The target was cytochrome c from Bacteroidota.

Target sequence: MTRNTCIFLLTSLFMMAGVAESCKETPYTQGKILYENFCENCHMRDGSGLEGLIPPLAGADFLKHNPEKIPCIIRKGLNEPIVVNGQTYDQEMSAVPNLSDFEITNVINYINSAWGNDYGYVKLEDVRRALEACPLYE

Starting nanobody, numbered sequentially along the chain: QVQLVESGGGLVQAGGSLRLSCVVSGSVSNFIFMGWYRQAPGKQRELVAAIAENDKTHYVDSVKGRFTISKDNAKKTVYLQMNSLKPEDTADYFCNLLLNMSKPDNVWGQGTQVTVSS

Modelled complex:
Amino acid sequence: MTRNTCIFLLTSLFMMAGVAESCKETPYTQGKILYENFCENCHMRDGSGLEGLIPPLAGADFLKHNPEKIPCIIRKGLNEPIVVNGQTYDQEMSAVPNLSDFEITNVINYINSAWGNDYGYVKLEDVRRALEACPLYE
Amino acid sequence: QVQLVESGGGLVQAGGSLRLSCVVSGSVSNFIFMGWYRQAPGKQRELVAAIAENDKTHYVDSVKGRFTISKDNAKKTVYLQMNSLKPEDTADYFCNLLLNMSKPDNVWGQGTQVTVSS
Repeated sequence: MTRNTCIFLLTSLFMMAGVAESCKETPYTQGKILYENFCENCHMRDGSGLEGLIPPLAGADFLKHNPEKIPCIIRKGLNEPIVVNGQTYDQEMSAVPNLSDFEITNVINYINSAWGNDYGYVKLEDVRRALEACPLYE
Repeated sequence: QVQLVESGGGLVQAGGSLRLSCVVSGSVSNFIFMGWYRQAPGKQRELVAAIAENDKTHYVDSVKGRFTISKDNAKKTVYLQMNSLKPEDTADYFCNLLLNMSKPDNVWGQGTQVTVSS
């Protein structure tokens, strides 16, 4: 179990806890590593993307409203335009190769909870179900 | 395997110009999404400019209006025209595919050094 940073605030005089409000991002530590290795080069460390070219993942209405589409986009890429936060993005996204269903689940859950996102938890079984539909995203 | 060869760097005085070239060879997808990156001594490599297959471009704020990225798909070559150079632009410059899917599999060229004297 690895603590991430959700440090706060606890400016309490006691400070002797020494443990900030350590975040319970331990289940998503592997997801963060996967993001850094496979996604960060394009979507940036802060999930901001590149305006006009690469959609953001941070604060992204598309991700919040289309959770069922995300596993296939990761596995197979995206070759059609999408609208994110009112902007059209039509640059194709290549498939992210060599991620297992479990790894895809972990990286999605990291994204869904990073940078102030609150898109919800995604179950492995839901990811697998979505991936069975992937031929549609060729 | 993708290979990347940067060239065109050199020493230039502030206010000068340089044109960098990046030749991409090997197995590249039909969808080329290229970027120029730079790395100053002791700093992390950072994106400078990007160009999509459909020629849409992106620039970081510090180079907007001064740098222009372009490409020649037939030659598999990406260019960075750098005008109004500042000492802060001094760095090793690298090109790469933005859609490279794995850091462990991400291959970089040797880069080309740009030095801007004040």

All structures and binding outcomes here are computer predictions, based on a model's assessment of the interface rather than on measurements.

## Variant 1: A52Y and M101R

A52Y put an aromatic ring in the binder's CDR2 loop, and M101R added a positive charge to CDR3. Neither old residue had assignable contacts, because the starting nanobody could not be placed reliably on the target.

The variant was predicted to bind worse, so the starting design stayed. Its placement was uncertain too, leaving no contacts to explain the decline.

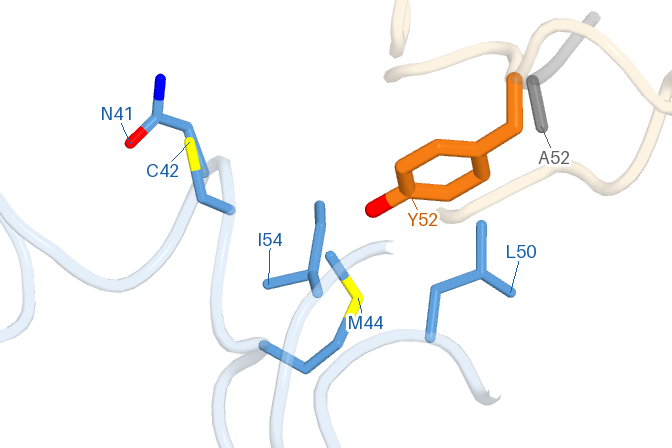
A52Y with the designs overlaid, showing the old side chain in gray, the new one in orange, and target N41, C42, M44, L50 and I54 in blue. Only one of the repeated predictions is pictured each time, with dashes for its possible hydrogen bonds; some don't hold up in repeat predictions, and the text doesn't count them.

## Variant 2: N100S

N100S replaced a CDR3 asparagine, whose contacts were likewise unknown, with the smaller serine.

The substitution was predicted to be advantageous and was carried forward. The nanobody now had a defined position on the target, although its S100 made no consistent contact. Any benefit was probably indirect, perhaps through the shape of the loop.

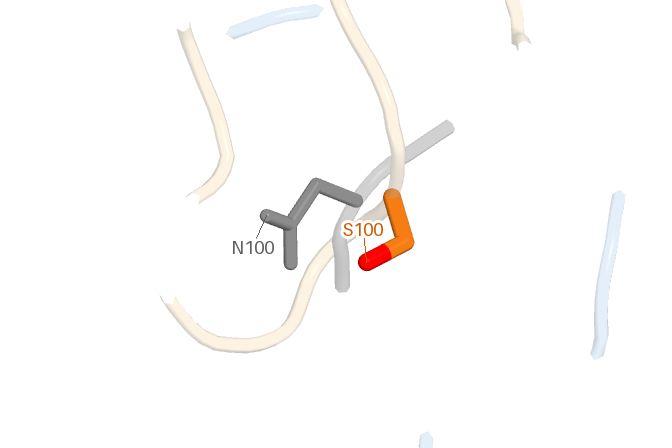
N100S, with no target residue near enough to be drawn.

## Variant 3: M101S

M101S exchanged a long, hydrophobic CDR3 side chain for a short, polar one. The methionine had no lasting contact with the target.

Predicted binding was about the same as for the best design so far, and the methionine stayed. The serine only grazed target S94, suggesting that neither side chain contributed much in this version of the loop.

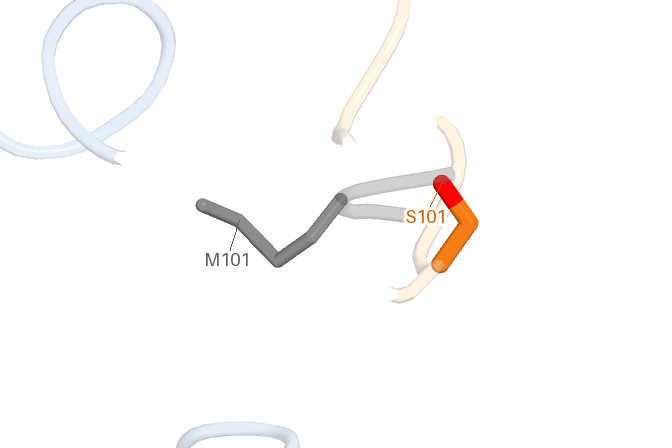
M101S with the designs overlaid and no target residue near enough to be drawn.

## Variant 4: F33L

F33L removed an aromatic ring from CDR1, where the phenylalanine had rested against target L50.

This variant was predicted to bind worse and was dropped. The leucine met target I54 instead, the nanobody shifted, and binder H58 lost its packing against target E51. Both side chains are hydrophobic, so the ring's size or flat shape may have helped seat the binder.

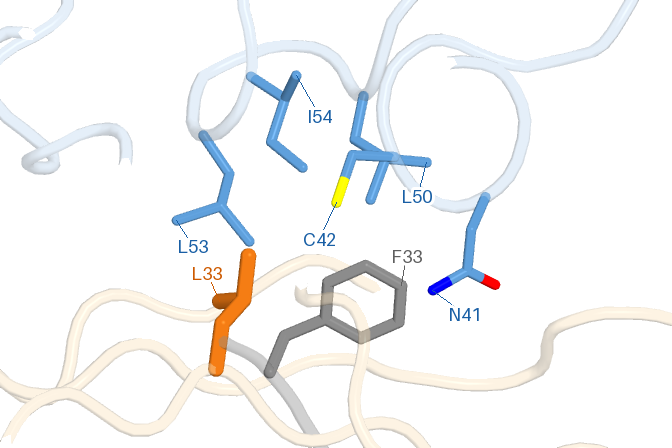
F33L beside target N41, C42, L50, L53 and I54.

## Variant 5: N54I and N106D

N54I made a CDR2 position hydrophobic, while N106D put a negative charge in CDR3. Binder N54 had brushed target D90 and Q91, and binder N106 had lightly touched target N41.

Together they were predicted to be very damaging, and neither was kept. The nanobody no longer had a dependable placement. Isoleucine may have suited its polar surroundings poorly, and aspartate lacks asparagine's side-chain hydrogen bond donor, but the two effects could not be separated.

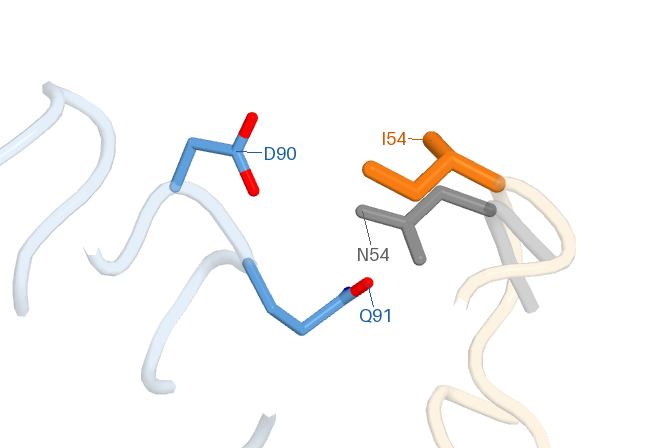
N54I beside target D90 and Q91.

## Variant 6: H58Y and L98N

H58Y changed a CDR2 histidine that lay against target L50, E51 and L53 and hydrogen-bonded to the backbone of that glutamate. L98N changed a CDR3 leucine that touched target N41 and C42.

The pair was predicted to bind better and became the best design so far. The tyrosine leaned on target L50, while the asparagine hydrogen-bonded to both the backbone and side chain of target N41. Binder M101 also gained contact with target V96. An amide plausibly suited the polar groups of target N41 better than leucine had, though neither substitution was tested alone.

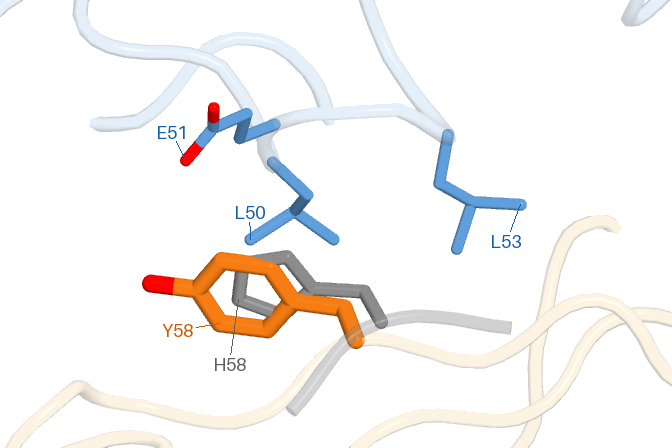
H58Y beside target L50, E51 and L53.

## Variant 7: F33I and K103L

F33I replaced the CDR1 ring that sat on target L50. K103L removed the charge from a CDR3 lysine that lay against target E40 and formed a salt bridge with it.

Predicted binding was worse, and both were discarded. The isoleucine touched target I54, much as leucine had in variant 4, and binder L103 found no consistent partner. Binder I32 also lost contact with target C42, and binder N98 lost its bond to the side chain of target N41. The missing ring, the missing charge or both could have been responsible.

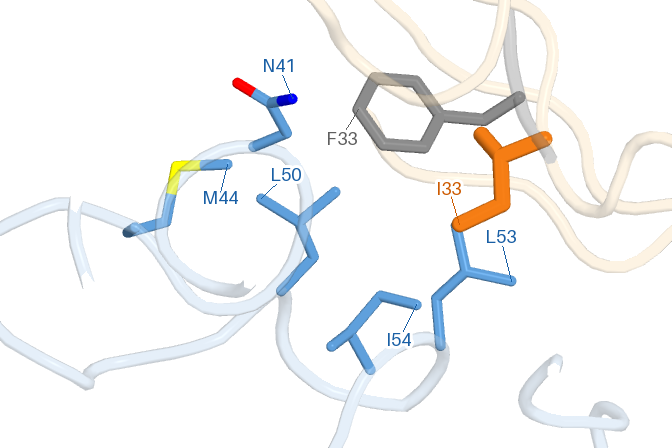
F33I beside target N41, M44, L50, L53 and I54.

## Variant 8: E53Q, M101S, S102I and P104G

E53Q neutralized a CDR2 charge, while M101S, S102I and P104G remodelled CDR3. Binder M101 had rested on target M93 and V96, and binder S102 had skimmed target N37 and N41. The glutamate and proline had no regular contacts.

The combination was predicted to bind far better, and all four were carried forward. Binder S101 hydrogen-bonded to the backbone of target F38 and touched target C42. Binder I102 lay against target P97 and bonded through its own backbone to target N41. Binder Q53 and G104 made no consistent contact.

Elsewhere, binder K103 settled against target N37 with a backbone-to-backbone hydrogen bond, and K64 in the nanobody framework gained a salt bridge to target E51. Binder N98 lost its bond to the side chain of target N41.

Replacing rigid proline with flexible glycine may have let CDR3 fit more closely along the target helix, but no single substitution could be credited. M101S alone had made little difference earlier, so its new contacts probably depended on the changes around it.

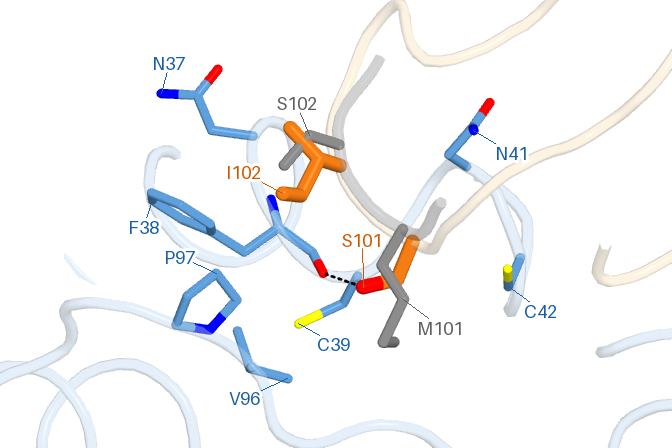
M101S and S102I beside target N37, F38, C39, N41, C42, V96 and P97.

## Variant 9: I32L and N98R

I32L altered the branching of a CDR1 residue that touched target C42 and bonded through its backbone to target Q91. N98R put a long, charged side chain in CDR3, where asparagine had hydrogen-bonded to the backbone of target N41.

The variant was predicted to bind far worse and was set aside. Yet the leucine preserved both interactions, and the arginine kept the backbone bond while adding packing and side-chain hydrogen bonding to target N41. The contacts did not explain the decline.

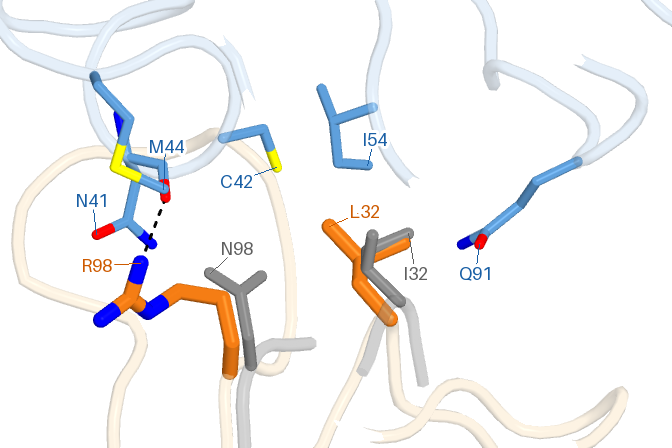
I32L and N98R beside target N41, C42, M44, I54 and Q91.

## Variant 10: N98Q and I102V

In CDR3, N98Q lengthened the amide that bonded to the backbone of target N41. I102V shortened the residue that touched target P97 and also bonded to target N41.

These conservative substitutions were predicted to be damaging and were not kept. Valine retained isoleucine's contacts and added target F38, but glutamine touched target N41 without the hydrogen bond. Binder S100 and N106 also lost their bonds to target N41, and binder S101 left target C42. The longer amide may have disturbed this network, although valine could have contributed.

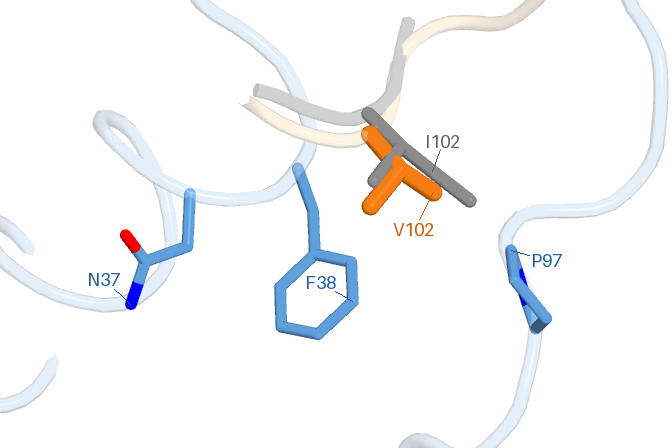
I102V beside target N37, F38 and P97.

## Variant 11: I51F, Y58K, N98A and K103L

In CDR2, I51F enlarged a residue with no regular target contact, and Y58K replaced the ring lying on target L50 and E51. In CDR3, N98A removed the amide bonded to target N41, and K103L changed the residue touching and bonded to target N37.

Predicted binding was far worse, so the best design so far stood. The variant could not be positioned with confidence. Disturbing both loops' contacts at once was a plausible cause, though each substitution's share was unknown.

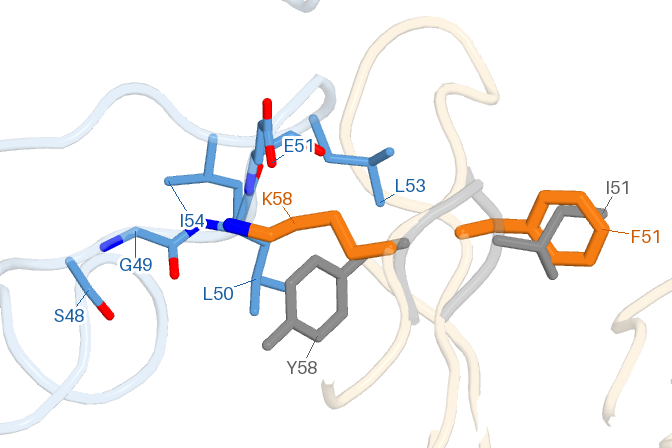
Y58K and I51F with the designs overlaid, beside target S48, G49, L50, E51, L53 and I54.

## Variant 12: I102K

I102K introduced a positive charge in CDR3, where isoleucine had rested on target P97 and made a backbone hydrogen bond to target N41.

The substitution was predicted to be tolerated, with no clear gain, and isoleucine stayed. Lysine gave up the proline contact but kept the hydrogen bond. The backbone here therefore seemed to matter more than a hydrophobic side chain.

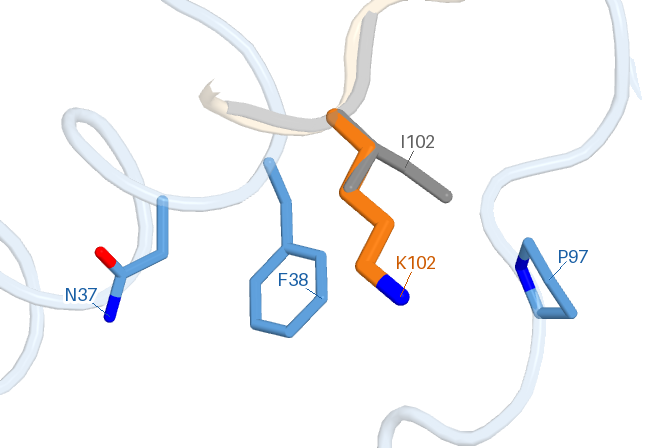
I102K beside target N37, F38 and P97.

## Variant 13: D105A

D105A removed a negative charge from a CDR3 residue that only brushed target N41.

Predicted binding hardly changed, and the substitution was not adopted. Alanine made the same glancing contact, while binder F33 picked up target L53. The aspartate's charge appeared to add little.

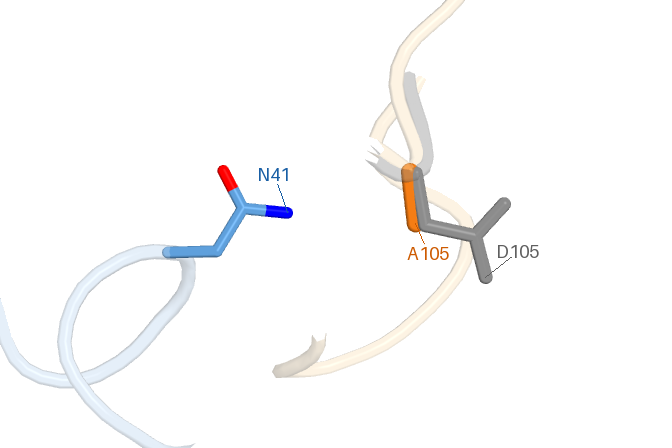
D105A beside target N41.

## Variant 14: F33L, I51F, S100N and S101H

F33L replaced the CDR1 ring on target L50, and I51F enlarged a CDR2 residue with no consistent contact. In CDR3, S100N changed a serine whose backbone bonded to target N41. S101H changed the serine that bonded to the backbone of target F38 and touched target C42.

The set was predicted to be highly damaging and was discarded. This time binder L33 stayed on target L50, while binder F51 remained out of steady contact and binder N100 kept the backbone bond. The histidine lay against target F38 and V96, hydrogen-bonding to target S94 and the backbone of target A95.

Binder N98 regained its bond to the side chain of target N41, and binder K103 its salt bridge to target E40. However, binder I102 lost both its interactions, and binder K64 lost its salt bridge. Bulkier residues may have pushed CDR3 into a less favorable arrangement, but no substitution was isolated.

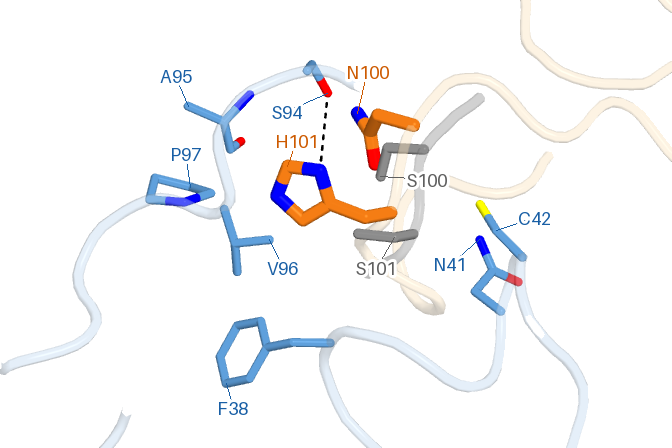
S101H and S100N beside target F38, N41, C42, S94, A95, V96 and P97.

## Variant 15: Y58W

Y58W enlarged the CDR2 aromatic side chain that rested on target L50 and E51.

The variant was predicted to bind about as well as the best design so far, and tyrosine stayed. Tryptophan kept both contacts and reached target L53, while binder K64 lost its salt bridge to target E51. These changes may have offset each other, or both may have been minor.

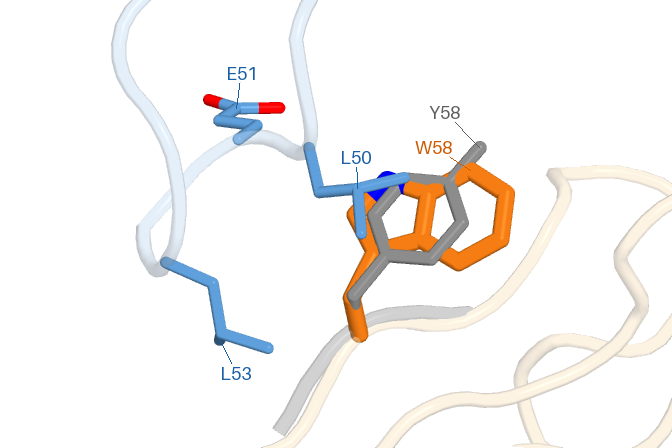
Y58W beside target L50, E51 and L53.

## The resulting design and its interface

Variant 8 was the best design overall, carrying E53Q, H58Y, L98N, N100S, M101S, S102I and P104G. It was predicted to bind far better than the starting nanobody, with a confidently modelled interface.

Final sequence: QVQLVESGGGLVQAGGSLRLSCVVSGSVSNFIFMGWYRQAPGKQRELVAAIAQNDKTYYVDSVKGRFTISKDNAKKTVYLQMNSLKPEDTADYFCNLNLSSIKGDNVWGQGTQVTVSS

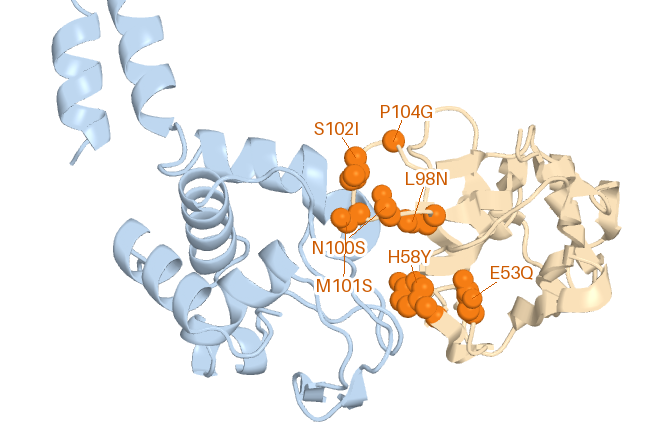
The whole final complex, with the target in pale blue, the binder in pale orange and side chains that differ from the start as orange spheres.

The predictions favored a CDR3 that hydrogen-bonded along the target helix from N37 to C42. Target N41 was the hub, engaging binder N98, S100, I102 and N106, while binder S101 and K103 bonded to the backbones of target F38 and N37. The favored loop had a short amide at 98, serines at 100 and 101, and glycine at 104, although most of these arrived alongside other substitutions. Binder position 102 tolerated lysine, and 105 tolerated alanine.

Around target L50 and L53, the predictions favored hydrophobic packing from binder F33, L47, A52 and an aromatic residue at 58, either tyrosine or tryptophan. Binder I32 engaged target C42 and Q91. Binder K56 and K64 paired with target D90 and E51, though neither lysine was ever substituted.

The predictions argued most directly against trading binder F33 for a smaller aliphatic residue. On the less direct evidence of combined substitutions, they also disfavored longer side chains or alanine at binder position 98, added bulk at 100 and 101, and I32L, I51F, A52Y, N54I, Y58K, K103L and N106D. Extra contacts alone did not ensure better predicted binding, which was best when a closely fitted, hydrogen-bonded CDR3 accompanied aromatic packing on target L50.